The target is a C40 family peptidase.

Target sequence: MASAIINTAKSYLNVPYVWGGTSVQGFDCSGFIQYVYGKHGVTLPRVTSDQYNAGTAISKSSLKPGDLVFFETYKPGASHVGIYLGNNQFIHASSGAGKVIISNLTSTYYTEHYIGSRRVLK

Starting nanobody, numbered sequentially along its chain: QVQLVESGGGLVQAGGSLRLSCAASGITLSTYVMGWYRQAPGKERELVAGINRSGSAAYYADSVKGRFTISRDNAKNTVYLQMNSLKPEDTAVYYCAALRLDYPLGLYWGQGTQVTVSS

Predicted starting complex, target first:
């Protein structure tokens, strides 16, 4: 299941970031998550803060590919989300980059802003 | 120092059209994702339309699809909202926003322009 979700997520690399976006024409961060997991029968909430309450809390040291990683960015609480790929990488719709990209979880910014992870797959 | 200034609002009859503009100074809009929001009295601010950095992709709220068009001219540092077939329900203050919501962080709002649609 995780491999299939990750392959789907990677197929949307470079899809534009559009605020409010929930389709292959453009995604925002939580819309990307909802769309990718929804294609595999996993229903997730629309809003990042609600996604942060989905599934089971996972420590950073226990991350597996397919887990959701959450950050505090433009507002208090969980405000940005991505899909962990393994090897300290995650895929996400980034408004800063303007598109879906892969970033490093160990970068200074994402290390400082990381707030938690959720496992939504069995 | 950063300013987003909306213009083009006003009073219009139902079925009419308005074009809103949002001109920026102090930032370069081409590195920002842009959006138009609106807020009617007693309601929360809602996203109306969004546009990616290049202008090649857009999002529209269901209530405005087919009637509103967002566009941008990065050379003029300006974003637009063309509003056609206006309804009284479209009456609100319209705000533009420049958005980088992850890295590098930047979120700027305009002061708003009033749109009033009479029946």
């Amino acid at each position: 299941m995780a491999s299939a979700i990750i392959n789907t997520a990677k197929s949307y690399l470079n899809v534009p970031y559009v605020w409010g976006g929930t389709s292959v024409q453009g995604f925002d961060c939580s819309g990307f998550i909802q769309y990718v997991y929804g294609k595999h029968g996993v229903t997730l909430p629309r809003v990042t803060s609600d996604q942060y309450n989905a599934g089971t809390a996972i420590s950073k040291s226990s991350l597996k590919p397919g887990d959701l990683v959450f950050f505090e960015t433009y507002k208090p609480g969980a405000s940005h989300v991505g899909i962990y790929l393994g090897n300290n990488q995650f895929i996400h719709a980034s408004s800063g980059a303007g598109k879906v990209i892969i970033s490093n979880l160990t970068s200074t910014y994402y290390t400082e802003h990381y707030i938690g992870s959720r496992r939504v797959l069995k | 120092q950063v300013q987003l200034v909306e213009s083009g609002g006003g009073l219009v009859q139902a079925g009419g059209s308005l074009r809103l503009s949002c001109a920026a100074s102090g930032i370069t809009l081409s590195t920002y994702v842009m959006g138009w929001y609106r807020q009617a009295p007693g309601k929360e601010r809602e996203l109306v339309a969004g546009i990616n950095r290049s202008g090649s992709a857009a999002y529209y709220a269901d209530s405005v699809k087919g009637r509103f068009t967002i566009s941008r001219d990065n050379a003029k540092n300006t974003v637009y909202l063309q509003m056609n077939s206006l309804k009284p329900e479209d009456t609100a203050v319209y705000y533009c926003a420049a958005l980088r919501l992850d890295y590098p962080l930047g979120l700027y709002w305009g002061q708003g322009t009033q749109v009033t649609v009479s029946s």

All structures and binding effects described here are computed estimates that only experiments could confirm.

Trial 1 applies Val33→Glu + Leu101→Val + Asp102→Tyr to the starting nanobody, the initial working design. Val33 (CDR1) packs against target Tyr17 and Ser95. In CDR3, Leu101 contacts target Trp19 and Tyr74, and Asp102 hydrogen-bonds to target Ser94, Ser95 and Tyr110. Predicted binding is much weaker, and no reliable pose emerges. A tyrosine may not fit the aspartate's polar niche, though any of the edits could be responsible.

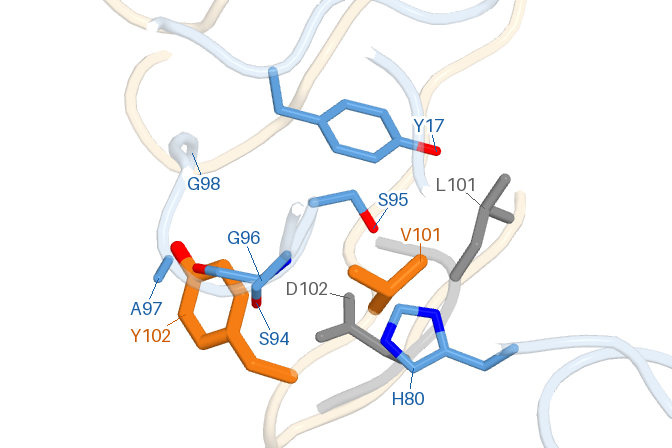
Asp102→Tyr and Leu101→Val, overlaid on the earlier pose near target His80, Ser94 and Ser95, with old side chains gray, new ones orange and target residues blue. Dashes in these pictures mark polar contacts in a single prediction; only those that persist from model to model count as bonds in the text.

Trial 2 tests Leu99→Asn + Tyr103→Thr + Leu107→Ile in CDR3. Leu99 rests on target Trp19 and Tyr103 on target Tyr109, while Leu107 grazes target Tyr74. The modelled interface deteriorates sharply. The binder cannot be placed with confidence, perhaps because asparagine covers a tryptophan ring poorly.

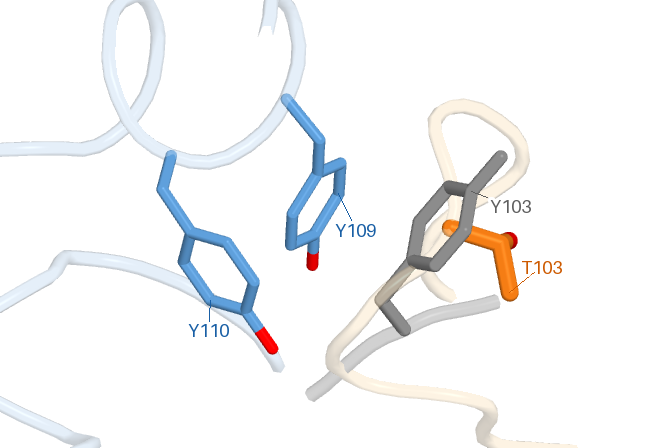
Tyr103→Thr beside target Tyr109 and Tyr110.

Trial 3 combines Val33→Asn + Arg53→Trp + Leu105→Ile. Val33 meets target Tyr17, Arg53 (CDR2) hydrogen-bonds to the backbone of target Gly96 and Ala97, and Leu105 (CDR3) lies against target Thr73 and Tyr74. The variant is expected to be a far weaker binder. Its pose is uncertain, but a rigid indole may suit that backbone less than flexible arginine does.

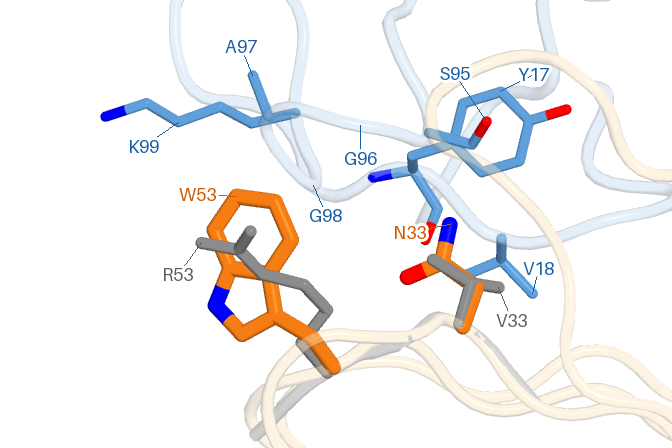
Arg53→Trp and Val33→Asn, overlaid on the earlier pose near target Tyr17, Gly96 and Ala97.

In trial 4, Tyr59→Gln + Arg100→Asn replaces side chains that lie against target glycines: Tyr59 (CDR2) on Gly20 and Arg100 (CDR3) on Gly96. The predicted effect is strongly negative. Lost packing is a possible cause, but there is no dependable pose to inspect.

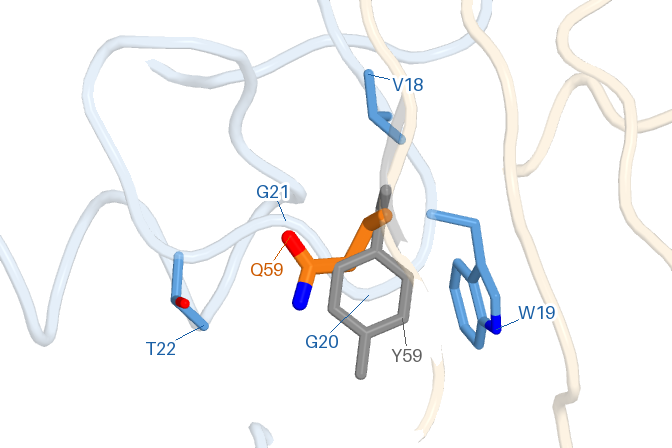
Tyr59→Gln near target Trp19, Gly20 and Gly21.

Trial 5 makes Tyr59→Phe + Leu101→Ile, at residues that contact target Gly20 and target Trp19 and Tyr74, respectively. Predicted binding is essentially unchanged, and the working design stays. Phe59 still covers target Gly20, suggesting that the hydroxyl is dispensable. Ile101 keeps target Tyr74 but leaves target Trp19, which binder Ala97 and Trp109 now touch.

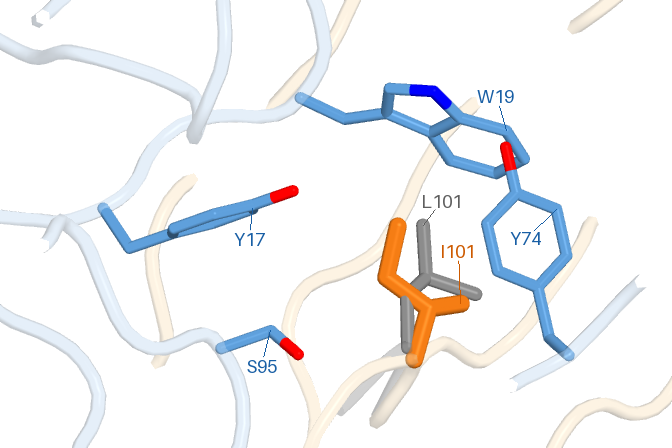
Leu101→Ile among target Trp19, Tyr74 and Ser95.

Trial 6 introduces Ala58→Ser + Leu105→Phe. Ala58 (CDR2) only brushes target Val18, whereas Leu105 packs against target Thr73 and Tyr74. The pair is expected to reduce affinity greatly. Ser58 remains marginal and Phe105 retains only target Tyr74, differences too small to explain the drop.

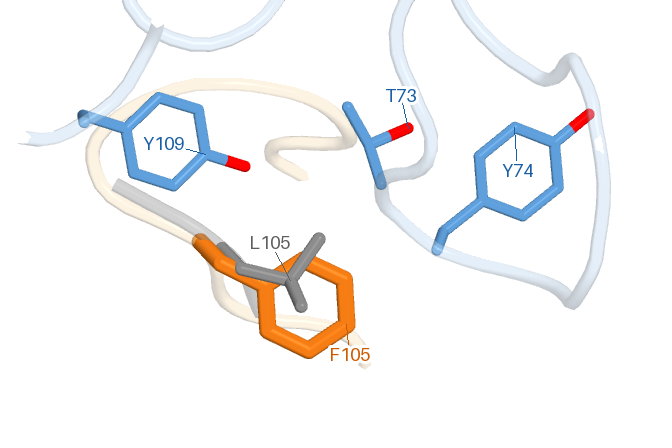
Leu105→Phe beside target Thr73 and Tyr74.

Trial 7, Tyr59→Val + Tyr103→Asp, removes the rings that sit on target Gly20 and Tyr109. The predicted effect is neutral, and neither edit is kept. Val59 reaches target Val18 as well as Gly20, while Asp103 makes no lasting contact. Binder Leu101 leaves target Trp19 as binder Ala97 and Leu107 meet it, so gains may offset losses.

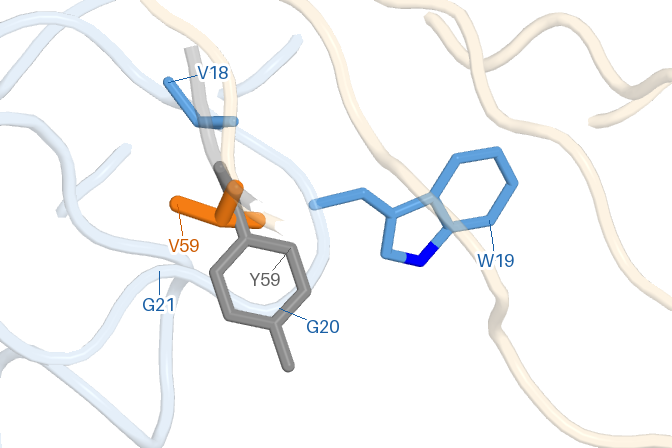
Tyr59→Val near target Val18 and Gly20.

Trial 8 pairs Arg53→Tyr + Leu105→Thr. Arg53 binds the target's Gly96–Ala97 backbone, and Leu105 leans on target Thr73 and Tyr74. The modelled interface deteriorates severely, leaving no credible pose. As in trial 3, an aromatic at 53 accompanies a β-branched residue at 105, so either could be the obstacle.

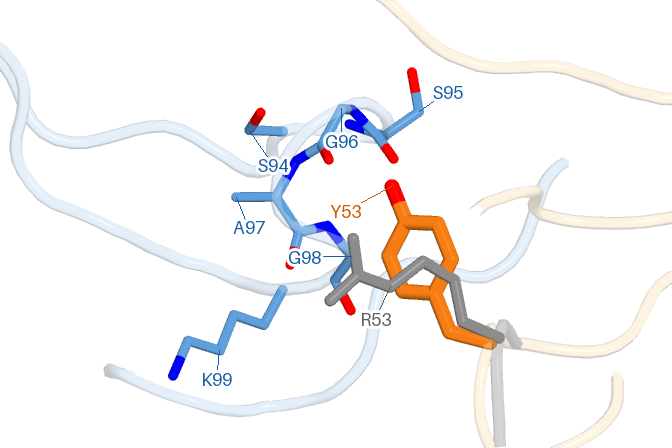
Arg53→Tyr, overlaid on the earlier pose near target Gly96, Ala97 and Gly98.

Trial 9 makes Arg53→Met + Tyr59→His, changing the CDR2 residues that face target Gly96–Gly98 and Gly20. Predicted binding is stronger, and this variant becomes the working design. Met53 gives up the hydrogen bonds but packs against target Ala97 and Gly98. His59 keeps the packing on target Gly20 and adds a hydrogen bond to its backbone. Glycine leaves its backbone accessible, which plausibly suits a compact polar ring.

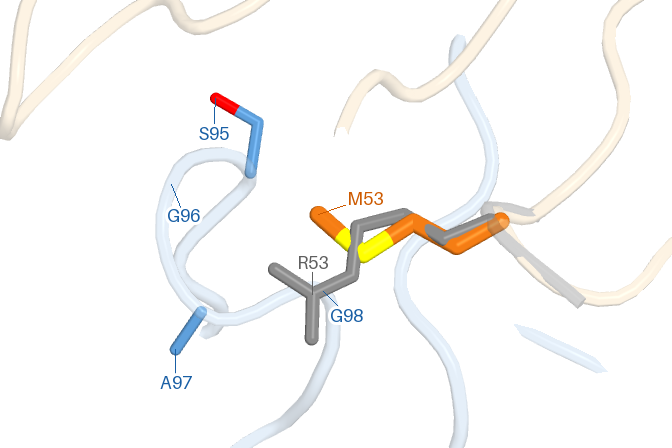
Arg53→Met beside target Ala97 and Gly98.

Trial 10 tries Leu101→Tyr + Leu105→Asn, replacing two leucines that share target Tyr74. The result is expected to be a weaker binder. Tyr101 packs widely and hydrogen-bonds to target His80 and the backbone of target Ala93 and Ser95. However, binder Asp102 loses its packing on target His80 and Ser94, and Asn105 only skims the surface. The large ring may be competing with its neighbour.

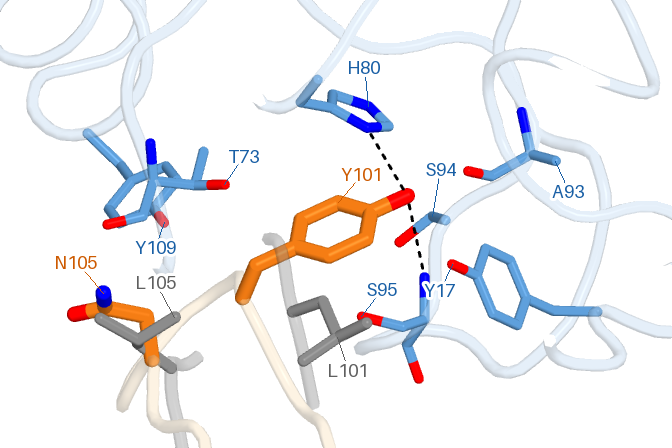
Leu101→Tyr and Leu105→Asn around target Thr73, His80, Ser95 and Tyr109.

Trial 11 tests Arg100→Lys + Leu101→Pro + Leu107→Ile. Arg100 touches target Gly96, the Leu101 backbone hydrogen-bonds to target Thr73 and Ser95, and Leu107 lightly contacts target Tyr74. A large reduction in affinity is expected, with no reliable pose. Proline lacks a backbone NH and restricts the loop, making it a likely contributor.

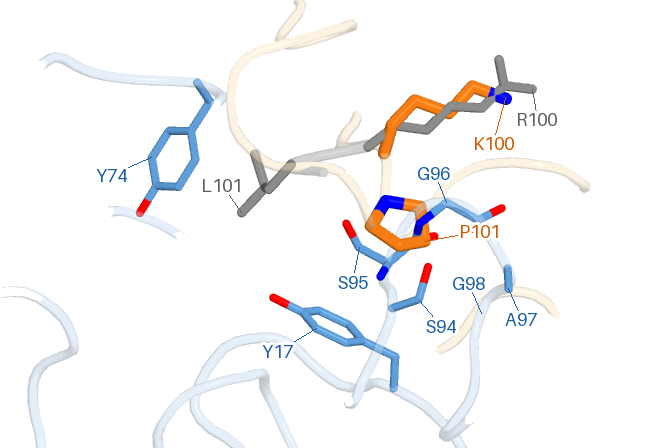
Leu101→Pro and Arg100→Lys, overlaid on the earlier pose near target Tyr74, Ser95 and Gly96.

Trial 12 applies Gly50→Leu + Asn52→Ala to CDR2, where Gly50 lies just within reach of target Val18 and Trp19, and Asn52 packs against target Pro16. Predicted binding is far weaker. The pose is unresolved, but leucine may fill space that the target needs.

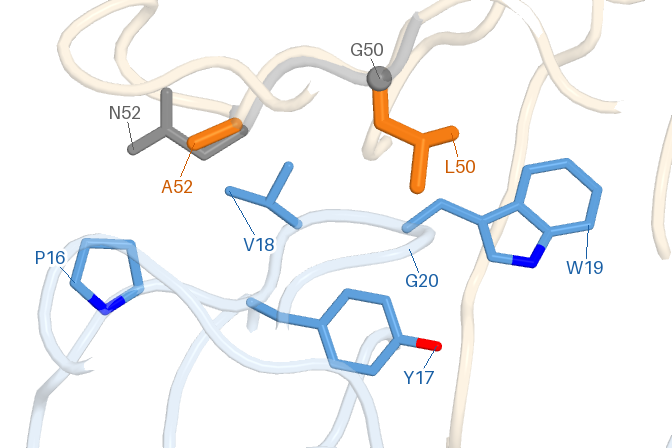
Gly50→Leu and Asn52→Ala, overlaid on the earlier pose near target Pro16, Val18 and Trp19.

In trial 13, Gly50→Leu + Leu99→Tyr enlarges two residues that border target Trp19. The predicted effect is strongly negative, again without a trustworthy pose. Crowding around the tryptophan would fit both Leu50 variants, although neither isolates that edit.

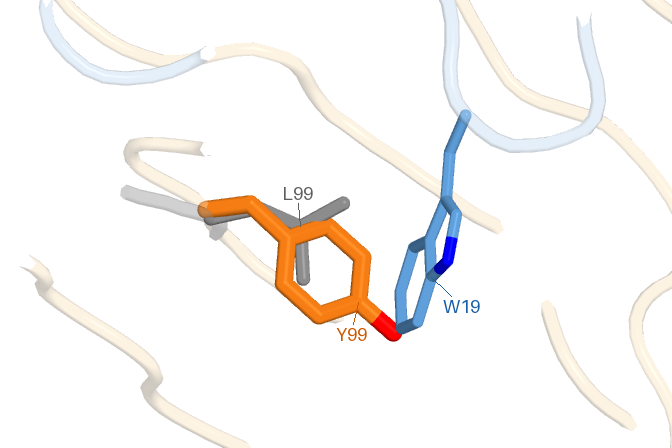
Leu99→Tyr, overlaid on the earlier pose beside target Trp19.

Trial 14 makes His59→Tyr + Leu105→Glu. His59 hydrogen-bonds to the target Gly20 backbone, and Leu105 contacts target Thr73 and Tyr74. The modelled interface deteriorates. Tyr59 packs along target Trp19–Gly21 without the hydrogen bond, and Glu105 shifts to bond with target Tyr109. Binder Leu101 also loses target Trp19 and Thr73, so the result fits a preference for His59 without proving it.

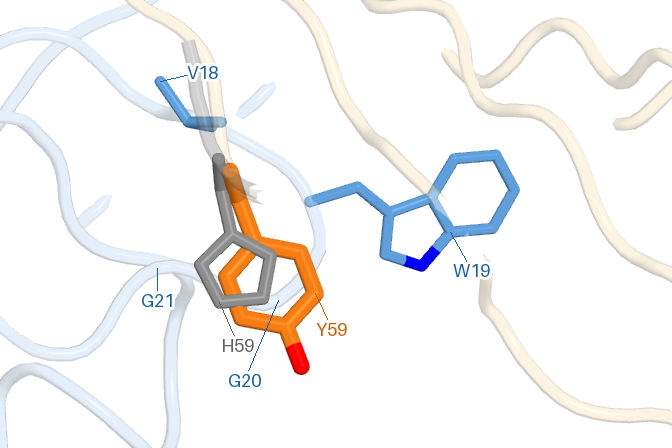
His59→Tyr along target Trp19, Gly20 and Gly21.

Trial 15 introduces Leu101→Glu + Asp102→Gly. Leu101 packs against target Trp19 and Tyr74, while Asp102 contacts target His80 and hydrogen-bonds to target Ser94, Ser95 and Tyr110. Together the edits are expected to enhance affinity, and both enter the working design. Glu101 hydrogen-bonds to target Thr73, His80 and Ser95 while still packing on target Tyr74. Gly102 keeps a backbone bond to target Tyr109, and binder Leu99 gains target Tyr74 and Ser95. The acidic group effectively moves one position, where it appears well matched to the surrounding hydroxyls and histidine.

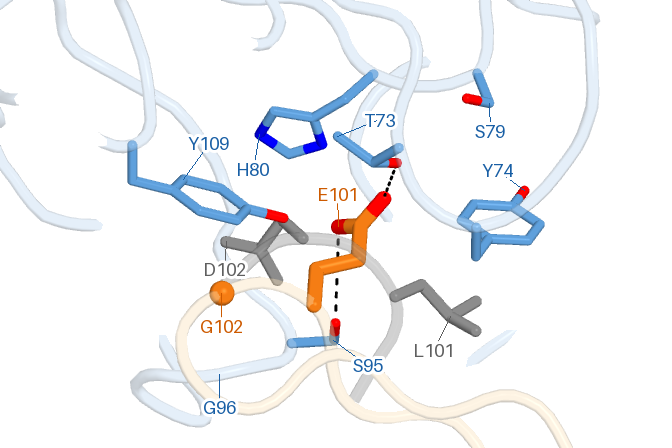
Leu101→Glu and Asp102→Gly among target Thr73, His80, Ser95 and Tyr109.

Trial 16 tests Gly102→Asp + Leu105→Lys. Gly102 holds target Tyr109 through its backbone, and Leu105 rests on target Thr73 and Tyr74. Predicted binding is weaker. Asp102 recovers bonds to target Ser94, Ser95 and Tyr110, but binder Glu101 trades its bond to target Thr73 for one to target Tyr17, and Lys105 has no stable partner. Adjacent carboxylates may interfere with each other, though the lysine could also contribute.

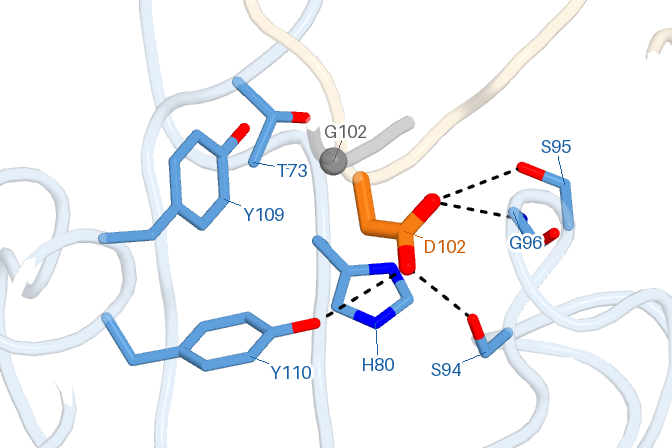
Gly102→Asp near target His80, Ser94, Ser95 and Tyr110, with the old binder overlaid on the new pose.

Trial 17 combines Ala57→His + Tyr103→Leu. Ala57 (CDR2) packs against target Pro16, and Tyr103 by now only grazes target Tyr109. The modelled interface is about as good as before, so the working design stands. His57 adds contact with target Gln25 and Leu103 stays peripheral, suggesting that both positions have some latitude.

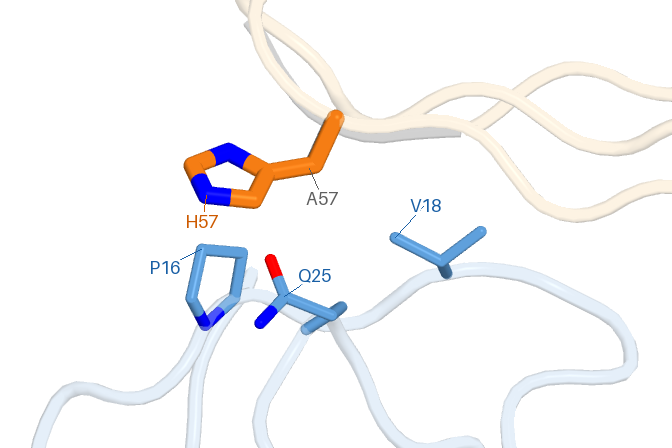
Ala57→His near target Pro16 and Gln25.

Trial 18 makes Met53→Arg + Tyr103→Leu + Leu105→Gln. Met53 now packs against target Gly96 and Gly98, Tyr103 brushes target Tyr109, and Leu105 contacts target Thr73 and Tyr74. The predicted effect is positive, and all three edits are carried forward. Arg53 restores hydrogen bonds to the backbone of target Gly96 and Ala97, while binder Glu101 loses its backbone bond to target Gly96. Leu103 remains marginal and Gln105 makes no persistent contact. Arginine's donors offer the most visible explanation, but the edit is not isolated.

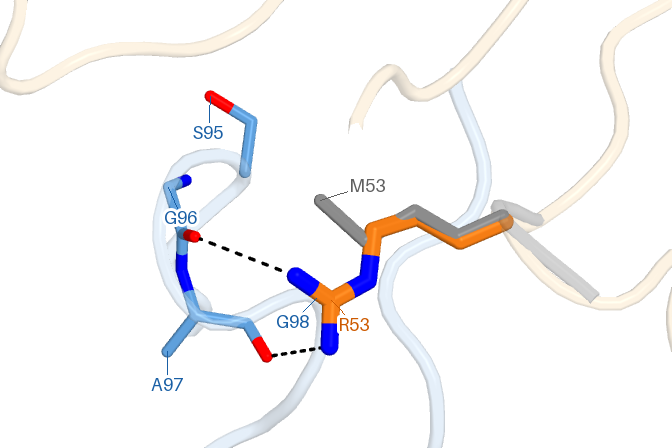
Met53→Arg beside target Gly96, Ala97 and Gly98.

The trial 18 variant is the best overall. Its interface is modelled with confidence, and it is expected to be a much stronger binder than the start, from which it differs by Tyr59→His + Leu101→Glu + Asp102→Gly + Tyr103→Leu + Leu105→Gln.

Final sequence: QVQLVESGGGLVQAGGSLRLSCAASGITLSTYVMGWYRQAPGKERELVAGINRSGSAAHYADSVKGRFTISRDNAKNTVYLQMNSLKPEDTAVYYCAALREGLPQGLYWGQGTQVTVSS

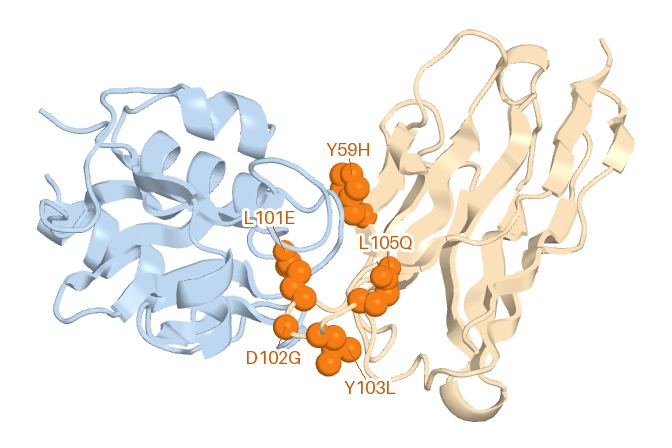
The final complex, with the target pale blue, the binder pale orange and side chains that differ from the start as orange spheres.

The predictions favor a largely nonpolar cradle for target Trp19, formed by binder Tyr37, Leu47, Ala97, Leu99 and Leu107, with Tyr37 adding a hydrogen bond. Binder Val33 covers target Tyr17, and binder Asn52 and Ala57 cover target Pro16. The polar patch of target Thr73, His80 and Ser95 is best served by glutamate at binder position 101, with glycine at 102. Accessible target backbone suits hydrogen-bonding side chains, namely binder Arg53 at target Gly96–Ala97 and binder His59 at target Gly20. Binder positions 103 and 105 need not pack tightly.

The predictions disfavor variants with leucine at binder position 50, aromatics at 53, proline or tyrosine at 101, acids at both 101 and 102, or the replacements tried at 33, 99 and 100. Variants with β-branched or aromatic residues at 105 also fare poorly. Because every trial combines edits, these preferences remain inferences.